Biochemist: One tryptophan near the start of the target's chain stands out: it is the largest aromatic side chain in the site, and several binder residues rest on it. The target is an endonuclease/exonuclease/phosphatase domain-containing protein from *Vitis vinifera*, the grapevine, and the sequence may be a single domain of it.
Target: MKIISWNVRGLGSSNKRRVIKDFLRLEKPDVVMIQETKKEKCDRRLVGSVWTVRNKDWVILPACGASGGILFIWDSKKLSKEEVVLGSFSISVKFALEDVDLFGFLQFMVQIVPHLGRIFGWNFMTFMV
Starting binder: MPPKYYRQAVQPFPDGSVFIIAIYADTEEELERKYEEARRRGFIGAETKQIDDLVVSIIEIKQ

A model of the two together, with the target as the first chain:
Amino acid sequence: MKIISWNVRGLGSSNKRRVIKDFLRLEKPDVVMIQETKKEKCDRRLVGSVWTVRNKDWVILPACGASGGILFIWDSKKLSKEEVVLGSFSISVKFALEDVDLFGFLQFMVQIVPHLGRIFGWNFMTFMV
Amino acid sequence: MPPKYYRQAVQPFPDGSVFIIAIYADTEEELERKYEEARRRGFIGAETKQIDDLVVSIIEIKQ
Repeated sequence: MKIISWNVRGLGSSNKRRVIKDFLRLEKPDVVMIQETKKEKCDRRLVGSVWTVRNKDWVILPACGASGGILFIWDSKKLSKEEVVLGSFSISVKFALEDVDLFGFLQFMVQIVPHLGRIFGWNFMTFMV
Repeated sequence: MPPKYYRQAVQPFPDGSVFIIAIYADTEEELERKYEEARRRGFIGAETKQIDDLVVSIIEIKQ
């Protein structure tokens, strides 16, 4: 499984979206995580401007206050979403594995650590209770 | 003031969970210190590339 994670410092520029699109076409990832989108909403047109795979699905953490927003995209032909949990600075997505339905899964948590000069909360498993 | 440096680190778990964090720092020395602490806690560094003024992380996970 190949994952691209990219803090893009805003998705407002069409030139930046083209640079992202060209890179993703080259790397051909299964999952893409874009941080600091500076967007409250991302529609299919915006998502399509950065990743051109036909079968895609996505979830967002809206930009708000200290959160710069997250756009979490995956290839829906390869991965089936089962659950999404949004935190103040995180997205967690659970996927069913192709070969094993409810017995196997992939769960991704993307967390933005604020720029306070320290790393918070290394034990992410306790946050899932 | 926004931090000048960031890197990402990943920790896969046997149950299929994958935790990805973004680590921010104002200096390269602070970033390296934070990365070493993350590695001590079981995170591994991601491959990175520079694209214009941005750093992209590439993460390969075996299944």
That tryptophan is the target's Trp6. What surrounds it?

Structural biologist: In the starting model, the binder's Ile51, Leu54 and Val56 pack on it. Nearby, the binder's Lys49 forms a salt bridge with target Glu27. Two binder strands also pair with the target through backbone hydrogen bonds: residues 16 to 22 along target residues 107 to 111, and residues 57 to 61 along target residues 1 to 5. Structures and outcomes alike are computed, not measured: "stronger" or "weaker" means only that a structure prediction model rates that variant's interface differently. Whether any of these designs really binds is unknown.

Biochemist: The first mutant carries Phe19 to Arg, Asp52 to Glu and Glu60 to Gln. Phe19, in strand 2, packs on target Met109, Phe124, Met125 and Met128. Asp52, in a loop, sits loosely near target Val19, and Glu60, in strand 4, packs on target Lys2. What happens?

Structural biologist: Predicted binding is essentially unchanged, so the incumbent stays. Arg19 keeps only Phe124, while Glu52 now packs on Val19 and Gln60 stays on Lys2. The pose shifts a little. Arginine's long carbon chain can still lie against an aromatic ring, which may be why losing the phenylalanine costs so little.

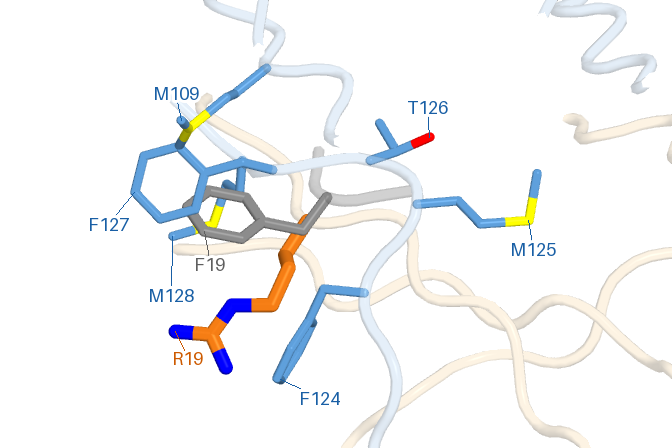
Close-up of Phe19 to Arg, with the old side chain in gray, the new one in orange and target residues including Met109, Phe124 and Met128 in blue. The close-ups each come from a single predicted structure, whose polar contacts are dashed; only those that persist from model to model count as bonds in the text.

Biochemist: Next come Phe43 to Leu, Lys49 to Glu and Ile51 to Ser. Phe43, in a loop, has no lasting target contact. In strand 3, Lys49 packs on target Phe23 and pairs with Glu27, and Ile51 packs on Trp6 and Phe23.

Structural biologist: This is a far poorer predicted binder, and the incumbent stays. The model can't place the mutant reliably, so its new contacts are unknown. A likely factor is charge: a glutamate at 49 would face Glu27 with the same sign. Ser51 also gives up greasy surface, and the trial can't separate the two.

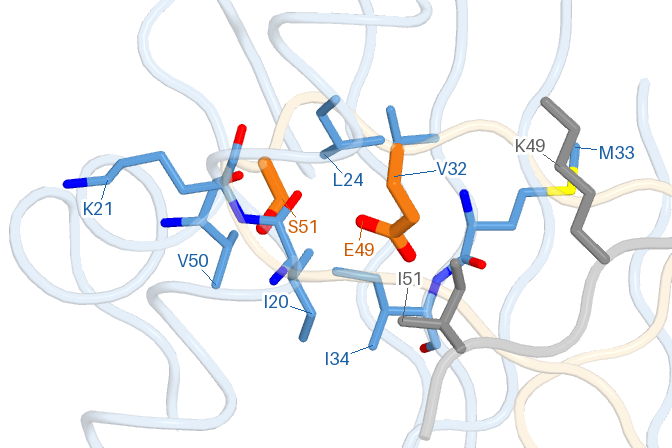
Close-up of Ile51 to Ser and Lys49 to Glu, with the variant laid onto the earlier design's pose and target residues including Ile20, Leu24 and Met33 drawn.

Biochemist: Phe19 to Arg returns, now with Gln8 to Glu. Gln8, in strand 1, hydrogen-bonds to target Ser5 and Gln35.

Structural biologist: There is no real change in predicted binding, and neither edit is kept. Glu8 holds both hydrogen bonds, and Arg19 packs on Met109 and Met125. Both serine and glutamine can hydrogen-bond with a carboxylate as well as an amide, which probably explains the easy swap at 8.

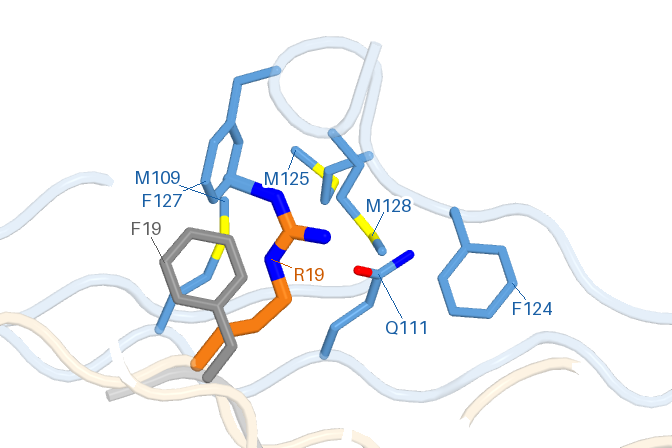
Close-up of Phe19 to Arg, with target residues including Met109, Phe124 and Met125.

Biochemist: The following mutant has Ile20 to Ser, Lys34 to Thr and Asp52 to Val. Ile20, in strand 2, packs on target Met33 and shares backbone hydrogen bonds with Met109 and Gln111. Lys34, in helix 1, packs on Gly117 and Ile119. Asp52 is the loop residue near Val19.

Structural biologist: It is expected to be a weaker binder, so the incumbent is untouched. No dependable pose comes out. Serine is smaller and more polar than isoleucine, so lost packing on Met33 is a reasonable suspect, though three edits changed at once.

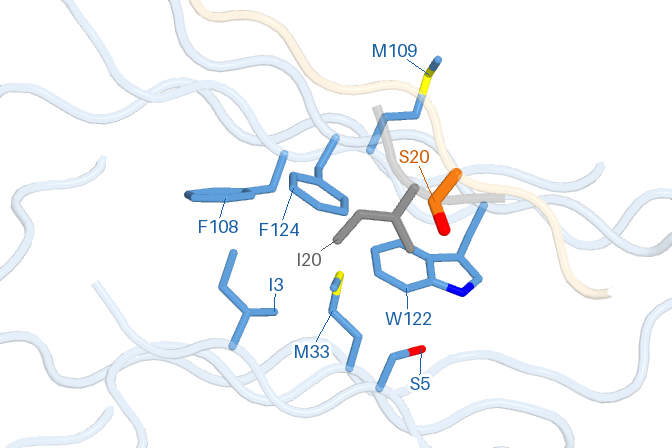
Close-up of Ile20 to Ser, with target residues including Met33, Phe108 and Met109.

Biochemist: What about Phe19 to Asn, Ile20 to Leu and Val56 to Met? Phe19 and Ile20 have the contacts already given, and Val56, in strand 4, packs on target Trp6 and Phe23.

Structural biologist: The modelled interaction gets much weaker, and all three edits are dropped. Again the pose is too uncertain to read contacts from. Asparagine is short and polar, a poor replacement for phenylalanine among methionines, but the blame can't be assigned to one edit.

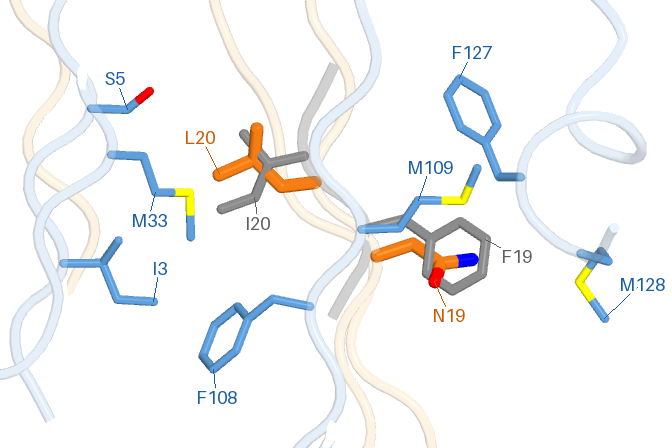
Close-up of Ile20 to Leu and Phe19 to Asn, with target residues including Met33, Met109 and Met128.

Biochemist: Gln8 to Glu comes back, paired with Leu54 to Glu. Leu54, in strand 4, packs on target Trp6, Val8 and Arg9.

Structural biologist: This one is a better predicted binder and becomes the incumbent, carrying Glu8 and Glu54. Glu8 keeps its bonds to Ser5 and Gln35. Glu54 hydrogen-bonds to Trp6 and forms a salt bridge with target Lys16. That new pairing of opposite charges probably helps, though the two edits were not tested apart here.

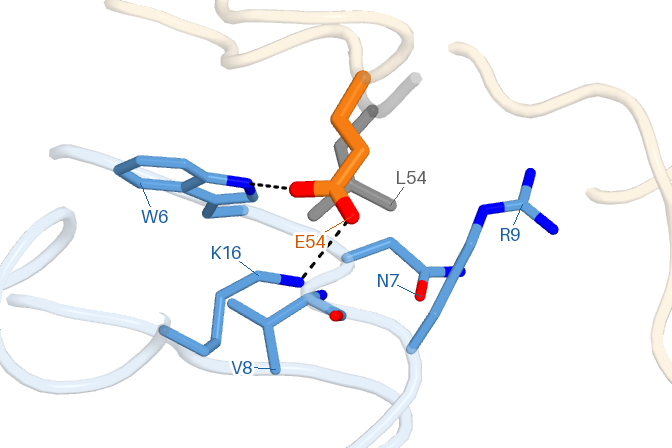
Close-up of Leu54 to Glu, with target residues including Trp6, Arg9 and Lys16.

Biochemist: From there, Glu8 to Lys and Phe19 to Ile. Glu8 holds Ser5 and Gln35. In this incumbent, Phe19 packs on Phe124 alone.

Structural biologist: Predicted binding is reduced, and the incumbent stays. The binder settles into a different pose, where Lys8 only skims target Phe127 and Ile19 packs on Phe108. With Glu8 gone, its two hydrogen bonds are lost, a plausible part of the cost.

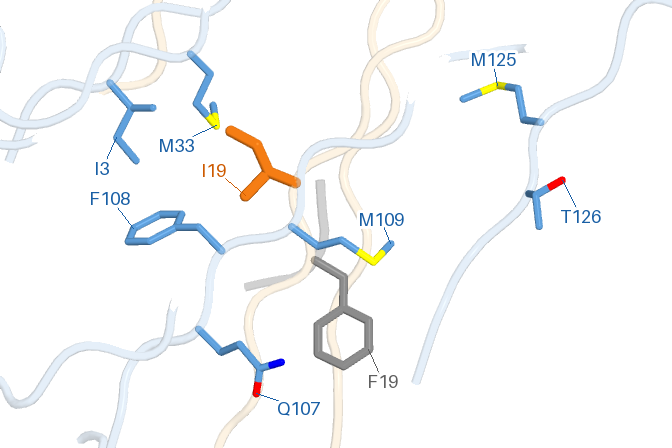
Close-up of Phe19 to Ile, with target residues including Phe108, Met109 and Met125.

Biochemist: Glu8 to Lys again, this time with Ile20 to Met and Lys49 to Tyr. Ile20 packs on Met33, and Lys49 has Phe23 and the salt bridge to Glu27.

Structural biologist: A large predicted loss, so nothing carries over. Lys8 does hydrogen-bond to Ser5, Asn7 and Gln35, yet Met20 leaves Met33 and only grazes Phe124 and Met125. Tyr49 still packs on Phe23, but an uncharged side chain can't form a salt bridge with Glu27, which likely contributes.

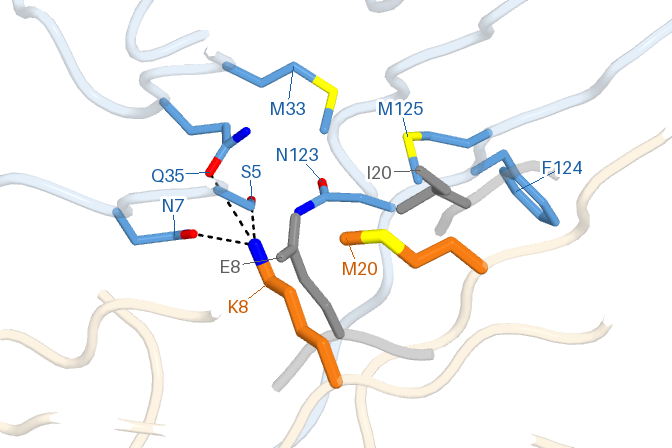
Close-up of Ile20 to Met and Glu8 to Lys, with target residues including Ser5, Met33 and Gln35.

Biochemist: The next mutant joins Tyr6 to Met, Glu8 to Lys and Ile58 to Gln. Tyr6, in strand 1, packs on target Asn7 and hydrogen-bonds to Gln35. Glu8 is as before, and Ile58, in strand 4, packs on target Ile4.

Structural biologist: It is expected to be a far weaker binder, and the incumbent holds. The placement is unreliable, so the new contacts are unknown. Methionine has no hydroxyl to replace tyrosine's, and glutamine is a polar partner for Ile4; either could matter.

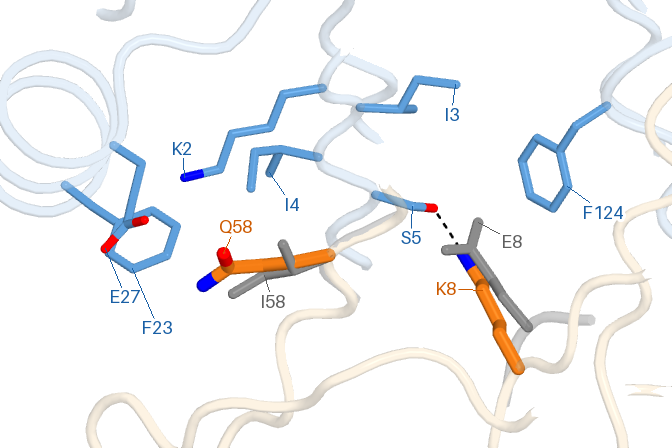
Close-up of Glu8 to Lys and Ile58 to Gln, with target residues including Ile4, Ser5 and Glu27.

Biochemist: Then Asp15 to Thr and Ile59 to Leu. Asp15, in a loop, lies loosely near target Phe105. Ile59, in strand 4, packs on target Ile3 and pairs with its backbone.

Structural biologist: The mutant is a poorer predicted binder, and both edits are set aside. Leu59 keeps everything Ile59 had, and Thr15 even gains a hydrogen bond to Ser5, but in a different pose. Those contacts don't explain the loss.

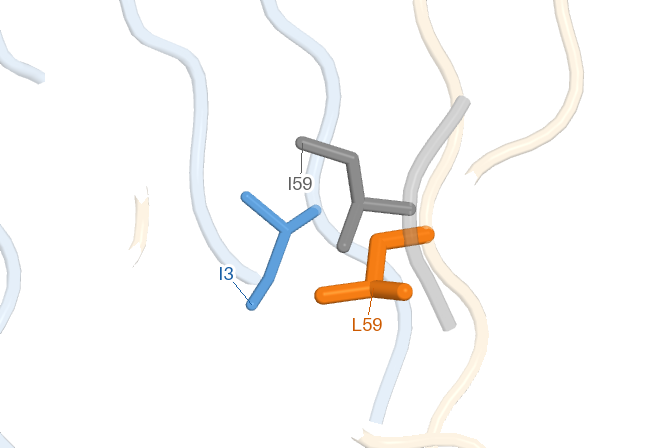
Close-up of Ile59 to Leu, with target residue Ile3.

Biochemist: Lys34 to Trp and Ser57 to Arg follow. Lys34, in helix 1, now has no lasting contact, while Ser57, in strand 4, shares backbone hydrogen bonds with target Ser5.

Structural biologist: The modelled interaction gets far weaker, so the incumbent remains. Trp34 packs on Gly117, Arg118 and Phe120, and Arg57 retains the backbone pairing. More contact here comes with a worse prediction, and the contacts don't say why.

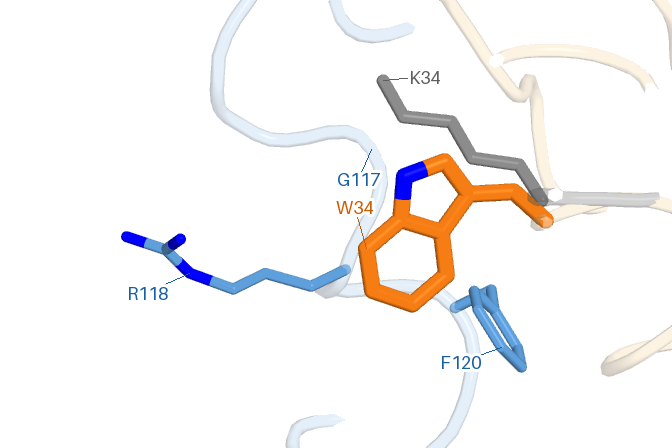
Close-up of Lys34 to Trp, with the old binder laid onto the new pose and target residues Gly117, Arg118 and Phe120.

Biochemist: Two tryptophans next: Tyr24 to Trp and Lys49 to Trp. Tyr24, in strand 2, hydrogen-bonds to target Gln35 and packs on Ile112. Lys49 has Phe23 and Glu27.

Structural biologist: Predicted binding is reduced, and neither is retained. Trp24 spreads loosely over several residues, among them Asn7, Glu36 and Val113, without settling on any. Trp49 has no steady contact, and being neutral it can't replace the salt bridge, a likely share of the loss.

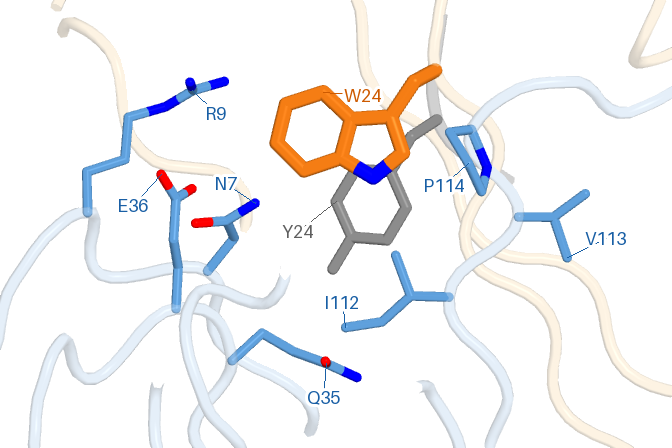
Close-up of Tyr24 to Trp, with target residues including Asn7, Glu36 and Ile112.

Biochemist: Now Val18 to Arg and Glu54 to Ile. Val18, in strand 2, lies lightly against target Leu106, Gln107 and Phe108. Glu54 has its hydrogen bond to Trp6 and salt bridge to Lys16.

Structural biologist: This gives a much poorer predicted binder, and the incumbent stays. No pose can be trusted. Isoleucine can't pair with Lys16's charge, so that loss is a fair inference, with Arg18 as a second possible cause.

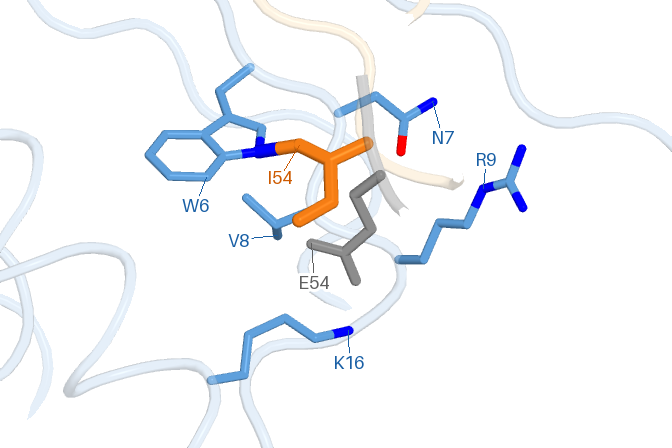
Close-up of Glu54 to Ile, with target residues including Trp6, Val8 and Lys16.

Biochemist: Ile21 to Leu and Glu60 to Trp are next. Ile21, in strand 2, packs on target Ile119, and Glu60, in strand 4, lies loosely by Met1 and Lys2.

Structural biologist: The modelled interaction gets stronger, and this mutant is the new incumbent, with Leu21 and Trp60. Leu21 packs on Gln111 and Phe124, and Trp60 packs firmly on Lys2. A broad aromatic side chain offers lysine's carbon chain more surface, which may help; the edits' shares are unknown.

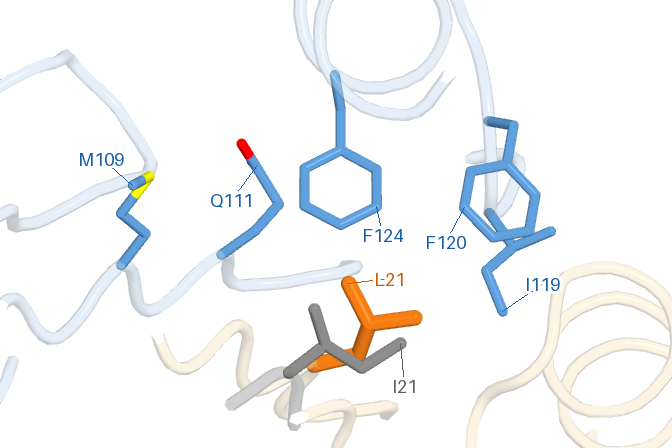
Close-up of Ile21 to Leu, with target residues including Gln111, Ile119 and Phe124.

Biochemist: Leu21 to Asn and Ala25 to Gln? Leu21 has Gln111 and Phe124, and Ala25, at the end of strand 2, sits near target His115.

Structural biologist: A large predicted loss; the incumbent keeps Leu21 and Ala25. The pose changes, with Asn21 reaching target Ser92 and Gln25 merely near Gln111. Asparagine suits a serine but not the greasy Phe124, which may be why the original placement is lost.

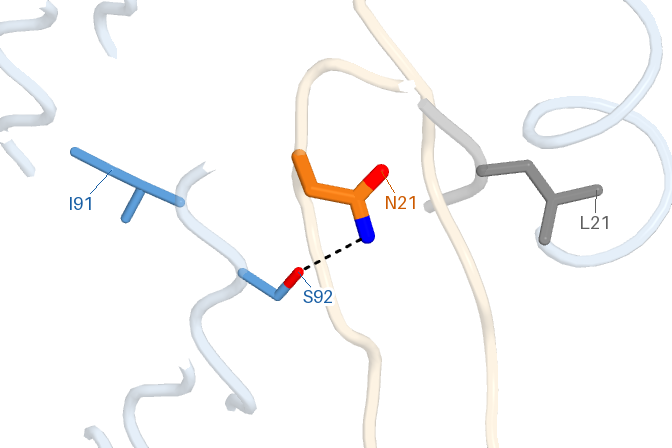
Close-up of Leu21 to Asn, with the old binder laid onto the new pose and target residues Ile91 and Ser92.

Biochemist: Phe19 to Arg reappears, with Asp15 to Asn and Ile61 to Val. Phe19 now packs on Met109 only, Asp15 is near Phe105, and Ile61, in strand 4, packs on Ile3 and pairs with the backbone of Met1.

Structural biologist: This is a better predicted binder, and all three edits carry forward. Arg19 packs on Met109, Phe124 and Phe127, and its side chain hydrogen-bonds to the backbone of Phe124. Asn15 stays loosely placed, and Val61 keeps the pairing while touching Met1 and Ile3. Arginine's mix of carbon chain and polar tip may suit this spot, but the same edit was neutral in two earlier combinations.

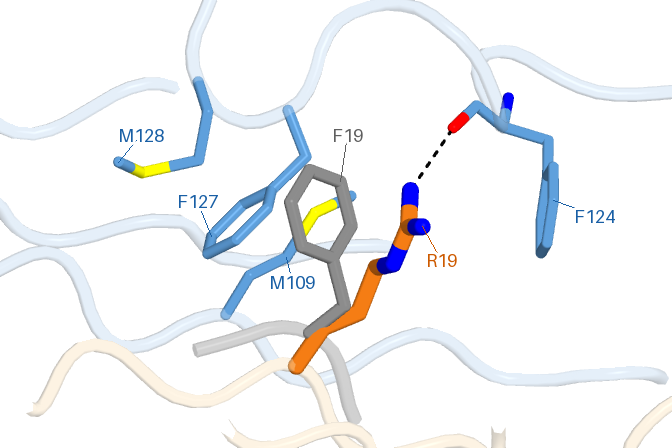
Close-up of Phe19 to Arg, with target residues Met109, Phe124, Phe127 and Met128.

Biochemist: Next, Ala22 to Gly, Ile23 to Leu and Arg39 to Lys. Ala22, in strand 2, shares backbone hydrogen bonds with target Gln111 and Val113. Ile23, beside it, packs on Val113, and Arg39, in helix 1, touches nothing steadily.

Structural biologist: It is expected to be a far weaker binder, and the incumbent stays. Gly22 loses the backbone pairing, Leu23 drifts towards Gly121, and Lys39 remains without contact. The lost pairing fits the result, but which edit causes it is unclear.

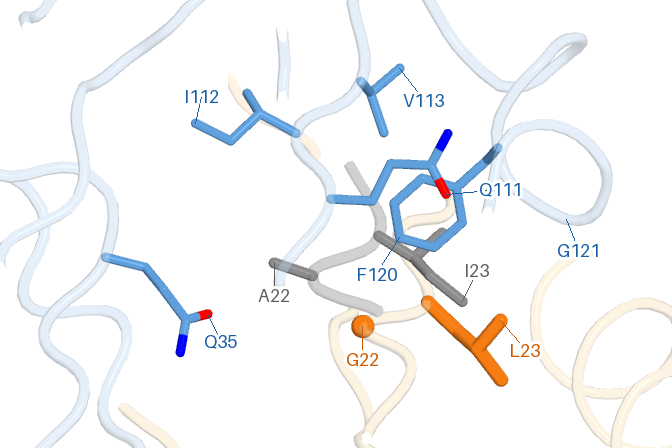
Close-up of Ala22 to Gly and Ile23 to Leu, with target residues including Gln111, Val113 and Gly121.

Biochemist: Ala22 to Gly once more, now with Pro12 to Ile and Ala46 to Pro. Ala22 has its backbone pairing with Gln111 and Val113. Pro12, in strand 1, and Ala46, in a loop, have no steady target contact.

Structural biologist: Predicted binding is improved, and the three edits are adopted. Gly22 keeps both backbone partners this time, while Ile12 and Pro46 still touch nothing. Elsewhere Pro2 packs on target Glu36 and Val18 on Ile3. The contacts don't show which edit matters, but glycine at 22 is evidently not ruinous in itself.

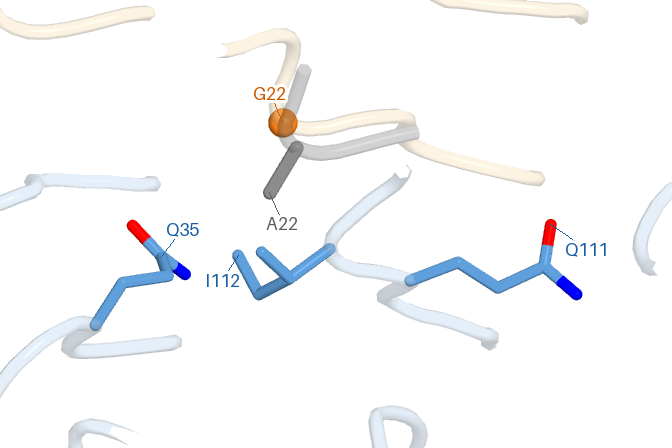
Close-up of Ala22 to Gly, with target residues Gln35, Gln111 and Ile112.

Biochemist: Which design stands at the end?

Structural biologist: That last mutant is the best of the run, and a far better predicted binder than the starting design. It carries Ile12, Pro46 and Gly22 along with Glu8, Asn15, Arg19, Leu21, Glu54, Trp60 and Val61.
Final binder: MPPKYYREAVQIFPNGSVRILGIYADTEEELERKYEEARRRGFIGPETKQIDDEVVSIIWVKQ

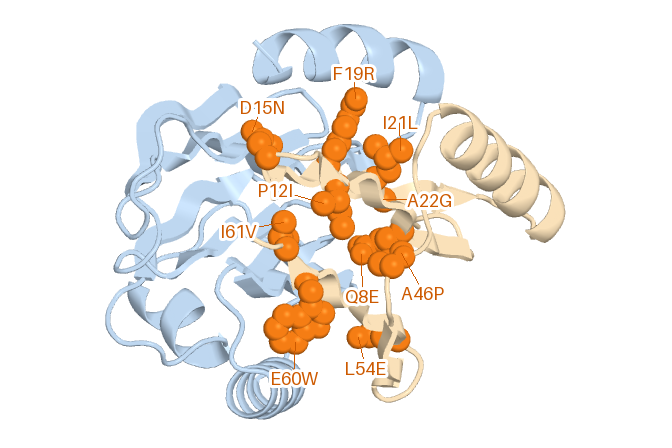
The whole final complex, with the target in pale blue, the binder in pale orange and the side chains that differ from the start as orange spheres.

Biochemist: So what does this target want from a binder?

Structural biologist: The predictions favor four things. First, greasy side chains against Trp6 and Phe23: Ile51 and Val56 fill that role, and mutants with Ser51 or Met56 fare far worse, though never as single edits. Second, matched charges around that patch. Lys49 answers Glu27, and every mutant replacing it, with Glu, Tyr or Trp, loses ground. Glu54 answers Lys16, and arrives with a gain, while Ile54 appears in a large loss.

Third, two well-kept strands. Residues 18 to 22 pair with target residues 107 to 113, with Ile20 on Met33; Ser, Leu and Met at 20 all sit in losing mutants. Position 21 favors leucine over asparagine, and 22 accepts glycine in one combination but not another. Residues 57 to 61 pair with target residues 1 to 5, where Trp60 covers Lys2.

Fourth, selective polarity at the edges. Position 19 takes arginine, whereas Asn and Ile appear only in losses. Position 8 accepts Gln or Glu, but lysine falls short in all three of its combinations. Tyr24, which hydrogen-bonds to Asn7 and Glu36 in the final model, looks safer than tryptophan.

What to avoid, then, is a like charge facing Glu27, a small polar residue in the greasy patches, and added bulk for its own sake, as Trp34 suggests. Most edits were tested together, so these are leanings to test one at a time, not rules.